# Designing a nanobody against a DUF5611 family protein

The target is a DUF5611 family protein from a Thermoplasmatota archaeon.

Target sequence: MGKQRYDVKRGHFENIEGEKLKELMDETFHEVKEEEEKLIVDKDGAISHLEVWTEGRTGLWIDLEMNKDVGDDVAMETISKWNDFLEEATGFTAKERKKRAKKNAKEEG

Starting nanobody, numbered sequentially: QVQLQESGGGLVQAGGSLRLSCAVSGSLFSNNPMGWYRQAPGKQREFVASILSNGKTYYRDSVKGRFTISRDNAKNTVYLQMNSLKPEDTAVYYCNARELLVGPDLSLKFYWGQGTQVTVSS

This is the structural model for those sequences.
């Protein structure tokens, strides 16, 4: 996937501020590490590498690499965990994130 | 537009063998896990076997030791060798590919063939 920025919903940053983002990731992923300002997962299900960091109070940066070579059950579980994490971290539902991604792509193009 | 096409089904006596084949479009075959599912009348479609692009395989417990999935990358073809067939193996068998879609969110897309009938008589 590479680097991708997600909008953080207005008023939601308080839920991921300070140690709260790492706590959320610890609830979601295995063996979360912190290096400088990034949170890192080296392997979890279909995730082969994940880096997460904030940009001010309005952005969440994600650098994600996926491994397709896992069983169907592992892939489904990983996707479920991932989508739940994104909703909790950004404050936007999957529908809202999809809609915002379309708007952001148009504004950049 | 047909991206997966099964063949090799038929009628066979219990204890017999069949080999199913699935021709797959090149763009769908490359870098995607392939598999077989089956559906008996009045039942939900159920997992039978899958093979990853690295060759690793997974099987439904009830077919382990009897069925073997394989792939031939030169021919873009997936096979299911079915041995020691039982009446409960009677079903329509579907070849499938599973694609991981990476966008704002992650999702899986399953591609299906039209299916091939396998009937095992006692």
């Amino acid at each position: 996937m590479g680097k991708q920025r997600y909008d953080v919903k207005r008023g939601h940053f308080e839920n991921i501020e300070g140690e709260k983002l790492k706590e959320l990731m610890d609830e979601t992923f295995h063996e979360v590490k912190e290096e400088e300002e990034k949170l890192i997962v080296d392997k979890d299900g279909a995730i082969s590498h994940l880096e997460v960091w904030t940009e001010g109070r309005t952005g969440l940066w994600i650098d994600l690499e996926m491994n397709k070579d896992v069983g169907d059950d592992v892939a489904m579980e990983t996707i479920s965990k991932w989508n739940d994490f994104l909703e909790e971290a950004t404050g936007f539902t999957a529908k809202e994130r999809k809609k915002r991604a379309k708007k952001n792509a148009k504004e950049e193009g | 537009q047909v991206q997966l096409q099964e063949s090799g089904g038929g009628l066979v006596q219990a204890g017999g063998s069949l080999r199913l084949s699935c021709a797959v479009s090149g763009s769908l075959f490359s870098n995607n896990p392939m598999g077989w599912y089956r559906q008996a009348p009045g039942k939900q479609r159920e997992f039978v076997a899958s093979i990853l692009s690295n060759g690793k395989t997974y099987y439904r417990d009830s077919v382990k030791g009897r069925f073997t999935i394989s792939r031939d990358n030169a021919k873009n073809t997936v096979y299911l060798q079915m041995n020691s067939l039982k009446p409960e193996d009677t079903a329509v068998y579907y070849c499938n590919a599973r694609e991981l879609l990476v966008g704002p969110d992650l999702s899986l897309k399953f591609y299906w063939g039209q299916g091939t009938q396998v009937t095992v008589s006692s």

Every structure and binding change here is a computational prediction, with nothing measured experimentally.

## 1. G103T/F110Y

Problem: Evaluate G103T/F110Y: is the predicted binder better, worse or equivalent?

Solution: Equivalent, so the starting sequence remains the parent. In CDR3, T103 only grazes the target, as glycine did. Y110 hydrogen bonds to target D72, where phenylalanine simply rested, but binder Y37 loses its own bond to that aspartate. The exchange may cancel out.

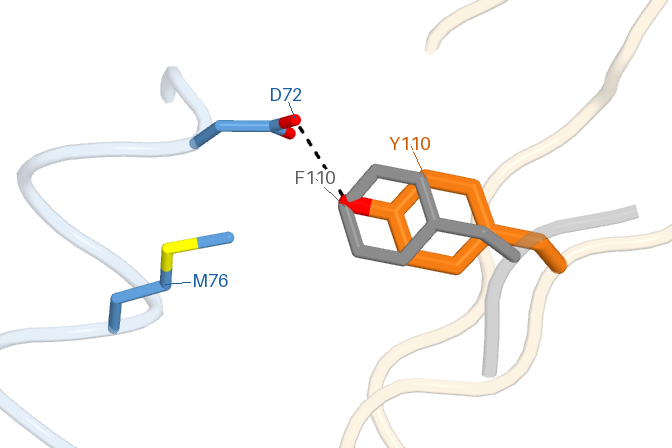
F110Y beside target D72 and M76, with the old side chain gray, the new one orange and target residues blue. Only one of the repeated predictions is pictured each time, with dashes for its possible hydrogen bonds; the text follows the consensus of the predictions, so the two can differ.

## 2. L52V/L100R

Problem: Is L52V/L100R likely to hurt the interaction with the target?

Solution: Yes, it is predicted to hurt. In CDR2, the shorter V52 still reaches target D69 but loses V70. In CDR3, L100 lay against target M66, K68 and I79, whereas arginine finds no stable partner. A positive charge probably suits this greasy, lysine-flanked patch poorly.

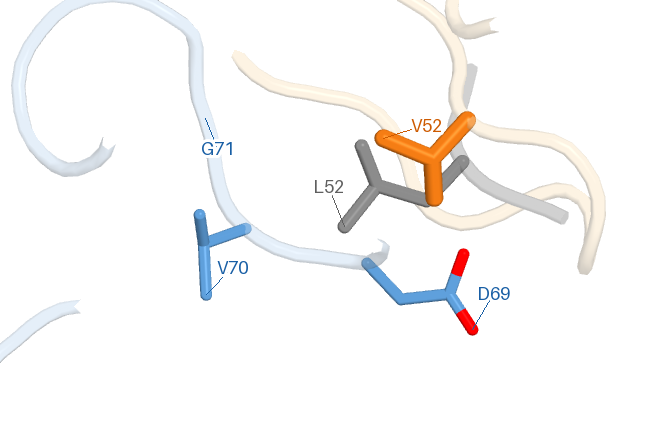
L52V with target D69, V70 and G71.

## 3. R98G/L106M

Problem: Is the R98G/L106M variant predicted to bind more tightly than the parent sequence?

Solution: No, far less tightly, and it cannot be placed reliably on the target. In the parent's CDR3, R98 forms a salt bridge with target D72 and hydrogen bonds to the backbone of K68 and V70, while L106 nestles among target L64, M66, I79 and W82. Glycine cannot replace the arginine's bonds, though methionine may share the blame.

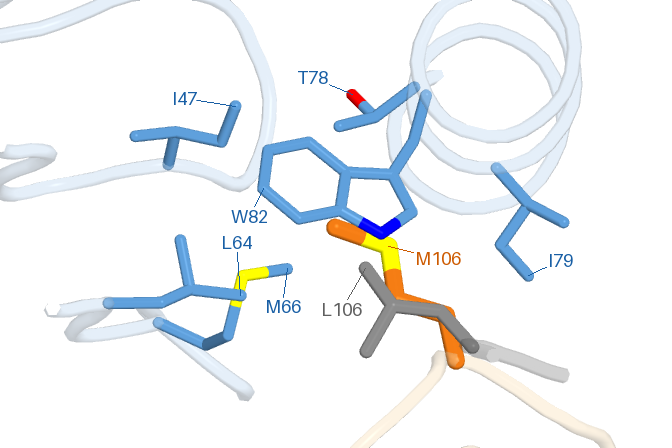
L106M amid target L64, M66, I79 and W82.

## 4. P33A/P104G

Problem: If you tried P33A/P104G, what outcome for binding would you anticipate?

Solution: A predicted decline. CDR1 position 33 makes only glancing contact with either residue. In CDR3, G104 keeps the backbone hydrogen bond to target Y6 but loses proline's contact with A101. Removing two prolines may also loosen the loops.

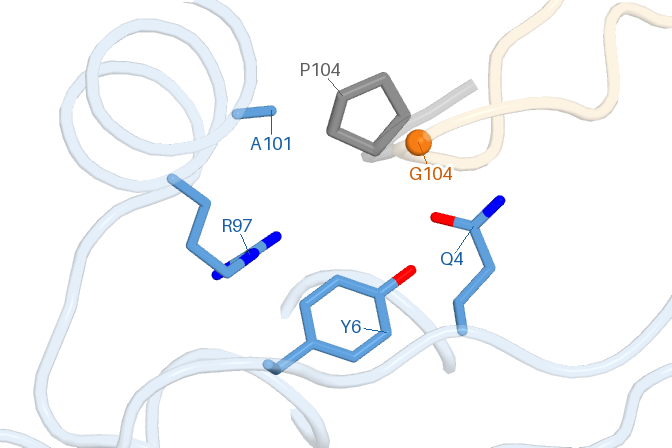
P104G near target Y6, R97 and A101.

## 5. R98Q/F110Y

Problem: Could you say whether R98Q/F110Y is a favourable change for binding?

Solution: No, it is predicted to be highly unfavourable, with no dependable binding position. F110Y was tolerated in design 1, so suspicion falls on R98Q. Neutral glutamine cannot reproduce arginine's salt bridge to target D72.

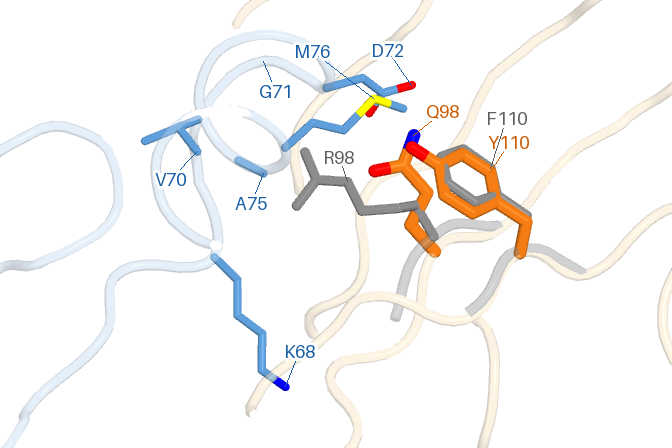
R98Q/F110Y laid onto the parent's pose, near target K68, V70, D72 and M76.

## 6. Y58K/E99D

Problem: Does the Y58K/E99D variant retain, exceed or fall short of the parent's predicted binding?

Solution: It exceeds it and becomes the parent sequence. In CDR2, Y58 leaned on target G71, whereas K58 forms a salt bridge with D73. In CDR3, E99 had no lasting partner, but the shorter D99 pairs with target K68. Either charge match, or both, could explain the gain.

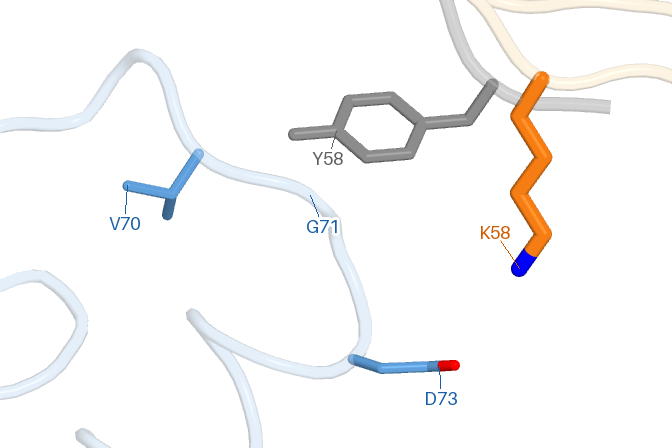
Y58K with target V70, G71 and D73.

## 7. N32D/P104Y

Problem: Evaluate N32D/P104Y: is the predicted binder better, worse or equivalent?

Solution: Worse. CDR1's D32 turns a simple contact with target K68 into a salt bridge. Y104 keeps the backbone bond to target Y6 and spreads across Q4, Y6, R97 and A101. These richer contacts do not explain the decline, although proline's rigidity may matter, as design 4 suggested.

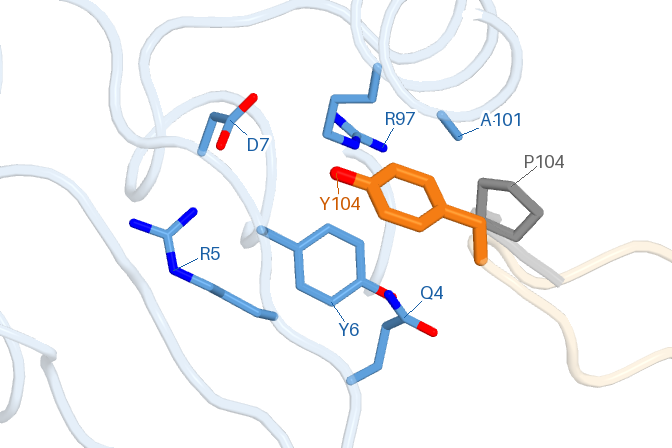
P104Y among target Q4, Y6, R97 and A101.

## 8. N31E/F110Q

Problem: Is N31E/F110Q likely to hurt the interaction with the target?

Solution: No, the predicted interaction stays about the same, and the parent is kept. CDR1 position 31 goes from brushing target K68 to forming a salt bridge with it. Meanwhile, Q110 gives up phenylalanine's contact with target D72, and binder K58 loses its bridge to D73. Gains and losses plausibly balance.

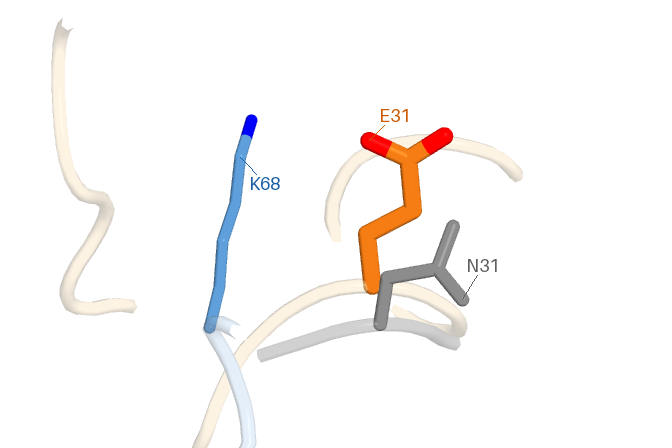
N31E beside target K68.

## 9. T57A/L100F

Problem: Is the T57A/L100F variant predicted to bind more tightly than the parent sequence?

Solution: Yes, more tightly, and both substitutions carry forward. In this parent, L100 reaches only target M66 and K68, while the broader F100 adds A46, A75 and I79. CDR2 position 57 has no regular target contact before or after, so better filling of this hydrophobic patch is the likelier cause. Nearby, binder G103 takes over the backbone bond to target Y6 from P104.

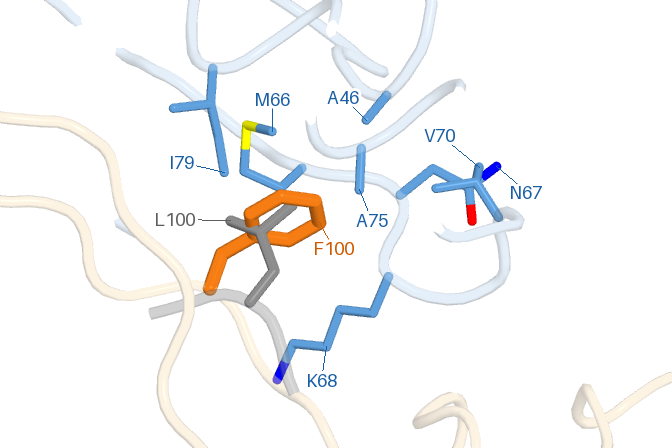
L100F with target A46, M66, K68, A75 and I79.

## 10. G103E/S107F

Problem: If you tried G103E/S107F, what outcome for binding would you anticipate?

Solution: A predicted decline. E103 loses glycine's backbone bond to target Y6, which returns to binder P104, and only skims target K98. F107 hardly engages target I79, just like serine. Binder V102 also loses target L64, suggesting that the CDR3 tip sits less well.

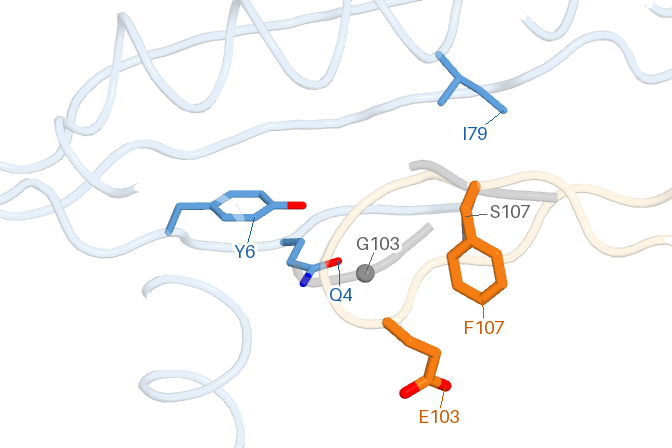
G103E/S107F near target Q4, Y6 and I79.

## 11. N31Y/G103L

Problem: Would N31Y/G103L be a favourable change for binding?

Solution: No, it is predicted to be unfavourable. Y31 stays as peripheral to target K68 and D69 as asparagine was. L103 touches target Q4 but gives up the bond to Y6, and binder V102 again loses target L64. Threonine was tolerated at 103 before that bond formed, so the preference for glycine may depend on the current loop arrangement.

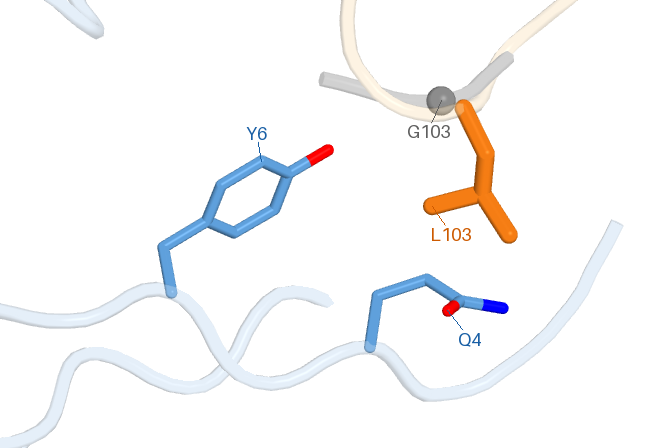
G103L beside target Q4 and Y6.

## 12. L52E/F100L

Problem: Does the L52E/F100L variant retain, exceed or fall short of the parent's predicted binding?

Solution: It falls short. E52 preserves leucine's contacts with target D69 and V70 but puts a negative charge beside that aspartate. Returning to L100 gives up target A46, A75 and I79. Charge repulsion and thinner packing could both contribute.

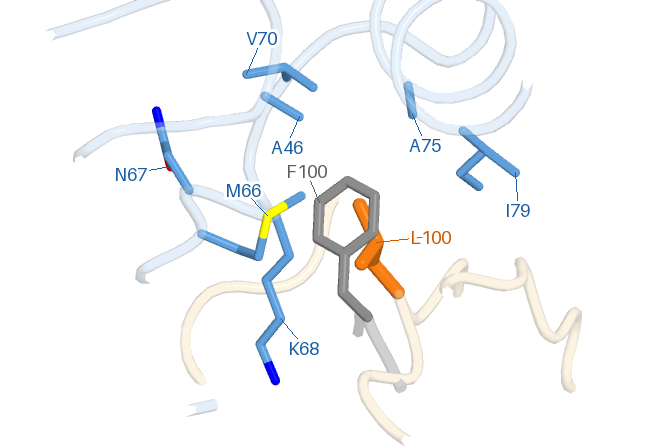
F100L with target A46, M66, K68, A75 and I79.

## 13. R98I/F100H

Problem: Evaluate R98I/F100H: is the predicted binder better, worse or equivalent?

Solution: Far worse, and the nanobody shifts on the target. I98 touches target M76 but makes none of arginine's polar bonds. H100 lies against target D72 and A75, abandoning A46, M66, K68 and I79. Two anchors appear to be lost together, so their costs cannot be separated.

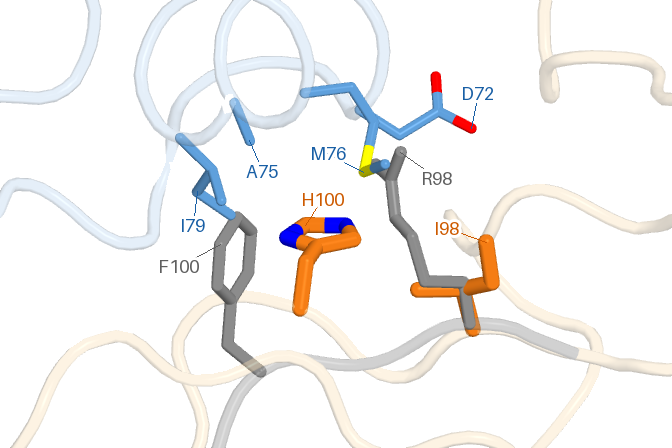
F100H/R98I near target D72, A75, M76 and I79, with the old binder laid onto the new pose.

## 14. F100T/D105F

Problem: Is F100T/D105F likely to hurt the interaction with the target?

Solution: Yes, it is predicted to hurt badly. Small, polar T100 scarcely reaches the patch that phenylalanine covered. In CDR3, D105 touched target A94 and formed a salt bridge with target K98, while F105 contacts both without the charge pairing. Each loss probably matters.

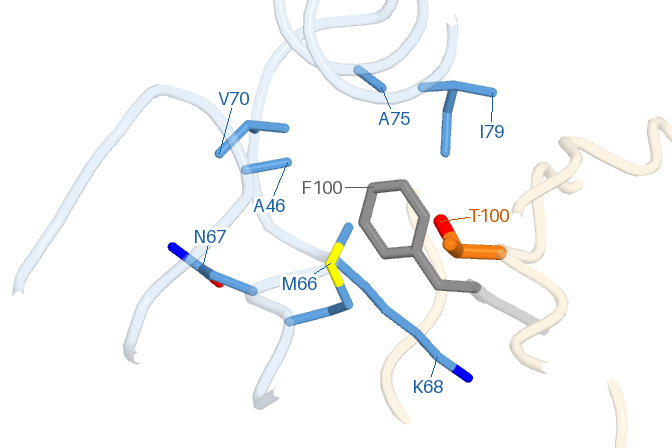
F100T facing target A46, M66, K68, A75 and I79.

## 15. P33Q/F100Y

Problem: Is the P33Q/F100Y variant predicted to bind more tightly than the parent sequence?

Solution: Yes, more tightly, making it the new parent. P33 rested against target K68 and D69. Glutamine, which has the backbone NH that proline lacks, bonds to the main chain of target K68 and also hydrogen bonds to D72. Y100 keeps most of the aromatic packing and adds a bond to the backbone of target N67.

In CDR1, S27 and N31 also gain bonds to target K68 and D69, respectively. This wider network seems to outweigh the loss of binder D99's salt bridge.

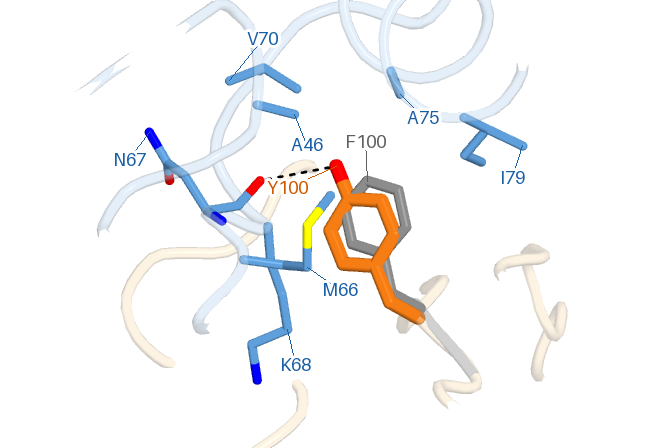
F100Y with target M66, N67, K68, A75 and I79.

## 16. R98Q/G103A

Problem: If you tried R98Q/G103A, what outcome for binding would you anticipate?

Solution: A steep predicted decline. Q98 hydrogen bonds to target D72 but loses the salt bridge and the bonds to the backbone of K68 and V70. A103 trades the bond to target Y6 for contact with Q4, and binder S27 and N31 lose their new bonds. Every design lacking R98 fares far worse, making its removal the likely main cause.

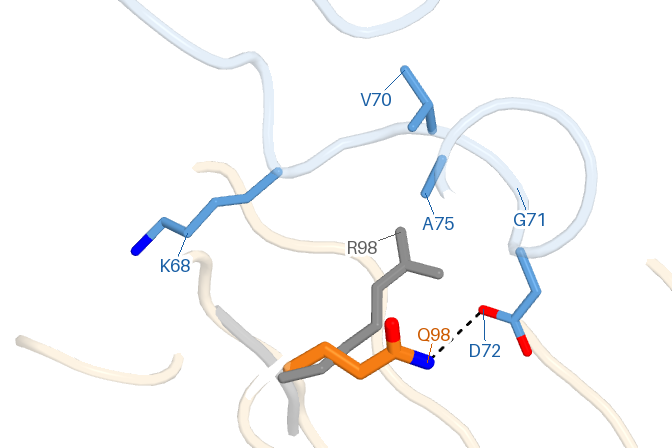
R98Q with target K68, V70 and D72.

## 17. D99E/Y100F

Problem: Would D99E/Y100F be a favourable change for binding?

Solution: No, it is predicted to be unfavourable. E99 loses aspartate's contact with target K68. F100 still covers the hydrophobic patch but has no hydroxyl for the backbone of target N67. Binder S27, N31 and N32 lose their contacts despite Q33 remaining, which suggests that D99, Y100 or both help seat CDR1.

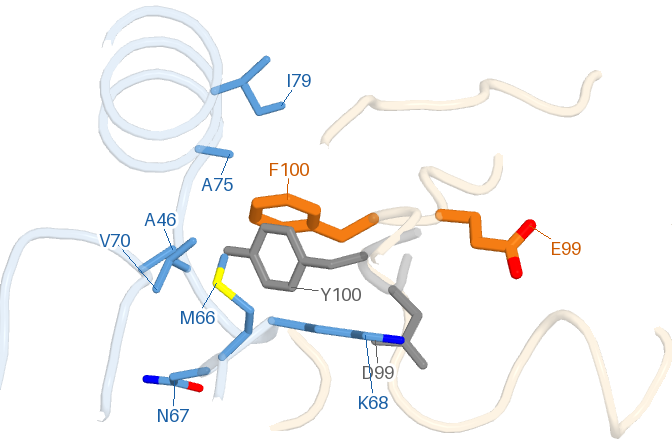
Y100F/D99E near target M66, N67, K68 and I79.

## What this target wants from a binder

The best design is number 15, which carries P33Q/T57A/Y58K/E99D/L100Y relative to the start. It is predicted to bind far better, with a confidently modelled interface.

Final sequence: QVQLQESGGGLVQAGGSLRLSCAVSGSLFSNNQMGWYRQAPGKQREFVASILSNGKAKYRDSVKGRFTISRDNAKNTVYLQMNSLKPEDTAVYYCNARDYLVGPDLSLKFYWGQGTQVTVSS

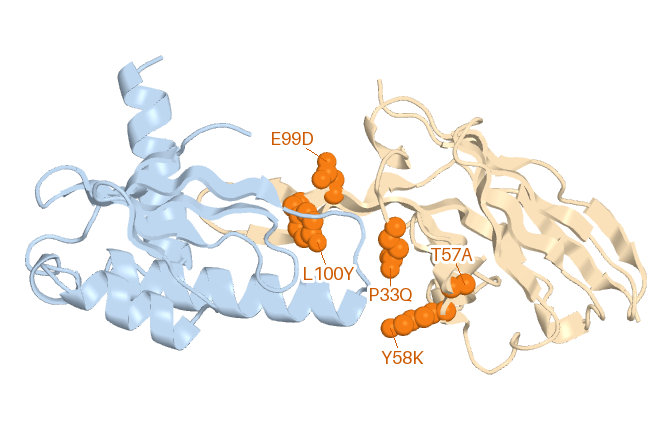
The final complex, with the target pale blue, the binder pale orange and side chains that differ from the start as orange spheres.

The predictions favour arginine at binder position 98, where it pairs with target D72 and holds the backbone of K68 and V70. They favour a large aromatic at 100, especially tyrosine, which covers target M66, A75 and I79 while bonding to N67. Binder L106 and L108 extend that hydrophobic contact.

Around the target's K68–D73 stretch, the favoured binder has hydrogen bonding from Q33 and S53, a nonpolar L52, a positive K58 and a short, acidic D99. At the CDR3 tip, it keeps G103 and P104 for backbone bonds to target Y6 and R97, and an acidic D105 facing the target's basic R97 and K98.

Because substitutions came in pairs, individual contributions remain inferences. Still, the predictions argue against replacing R98 or P104, putting small or positively charged residues at 100, adding side chains at 103 in the final loop, or placing an acid at 52 beside target D69. Extra salt bridges to target K68 from binder positions 31 and 32 come with no predicted net gain.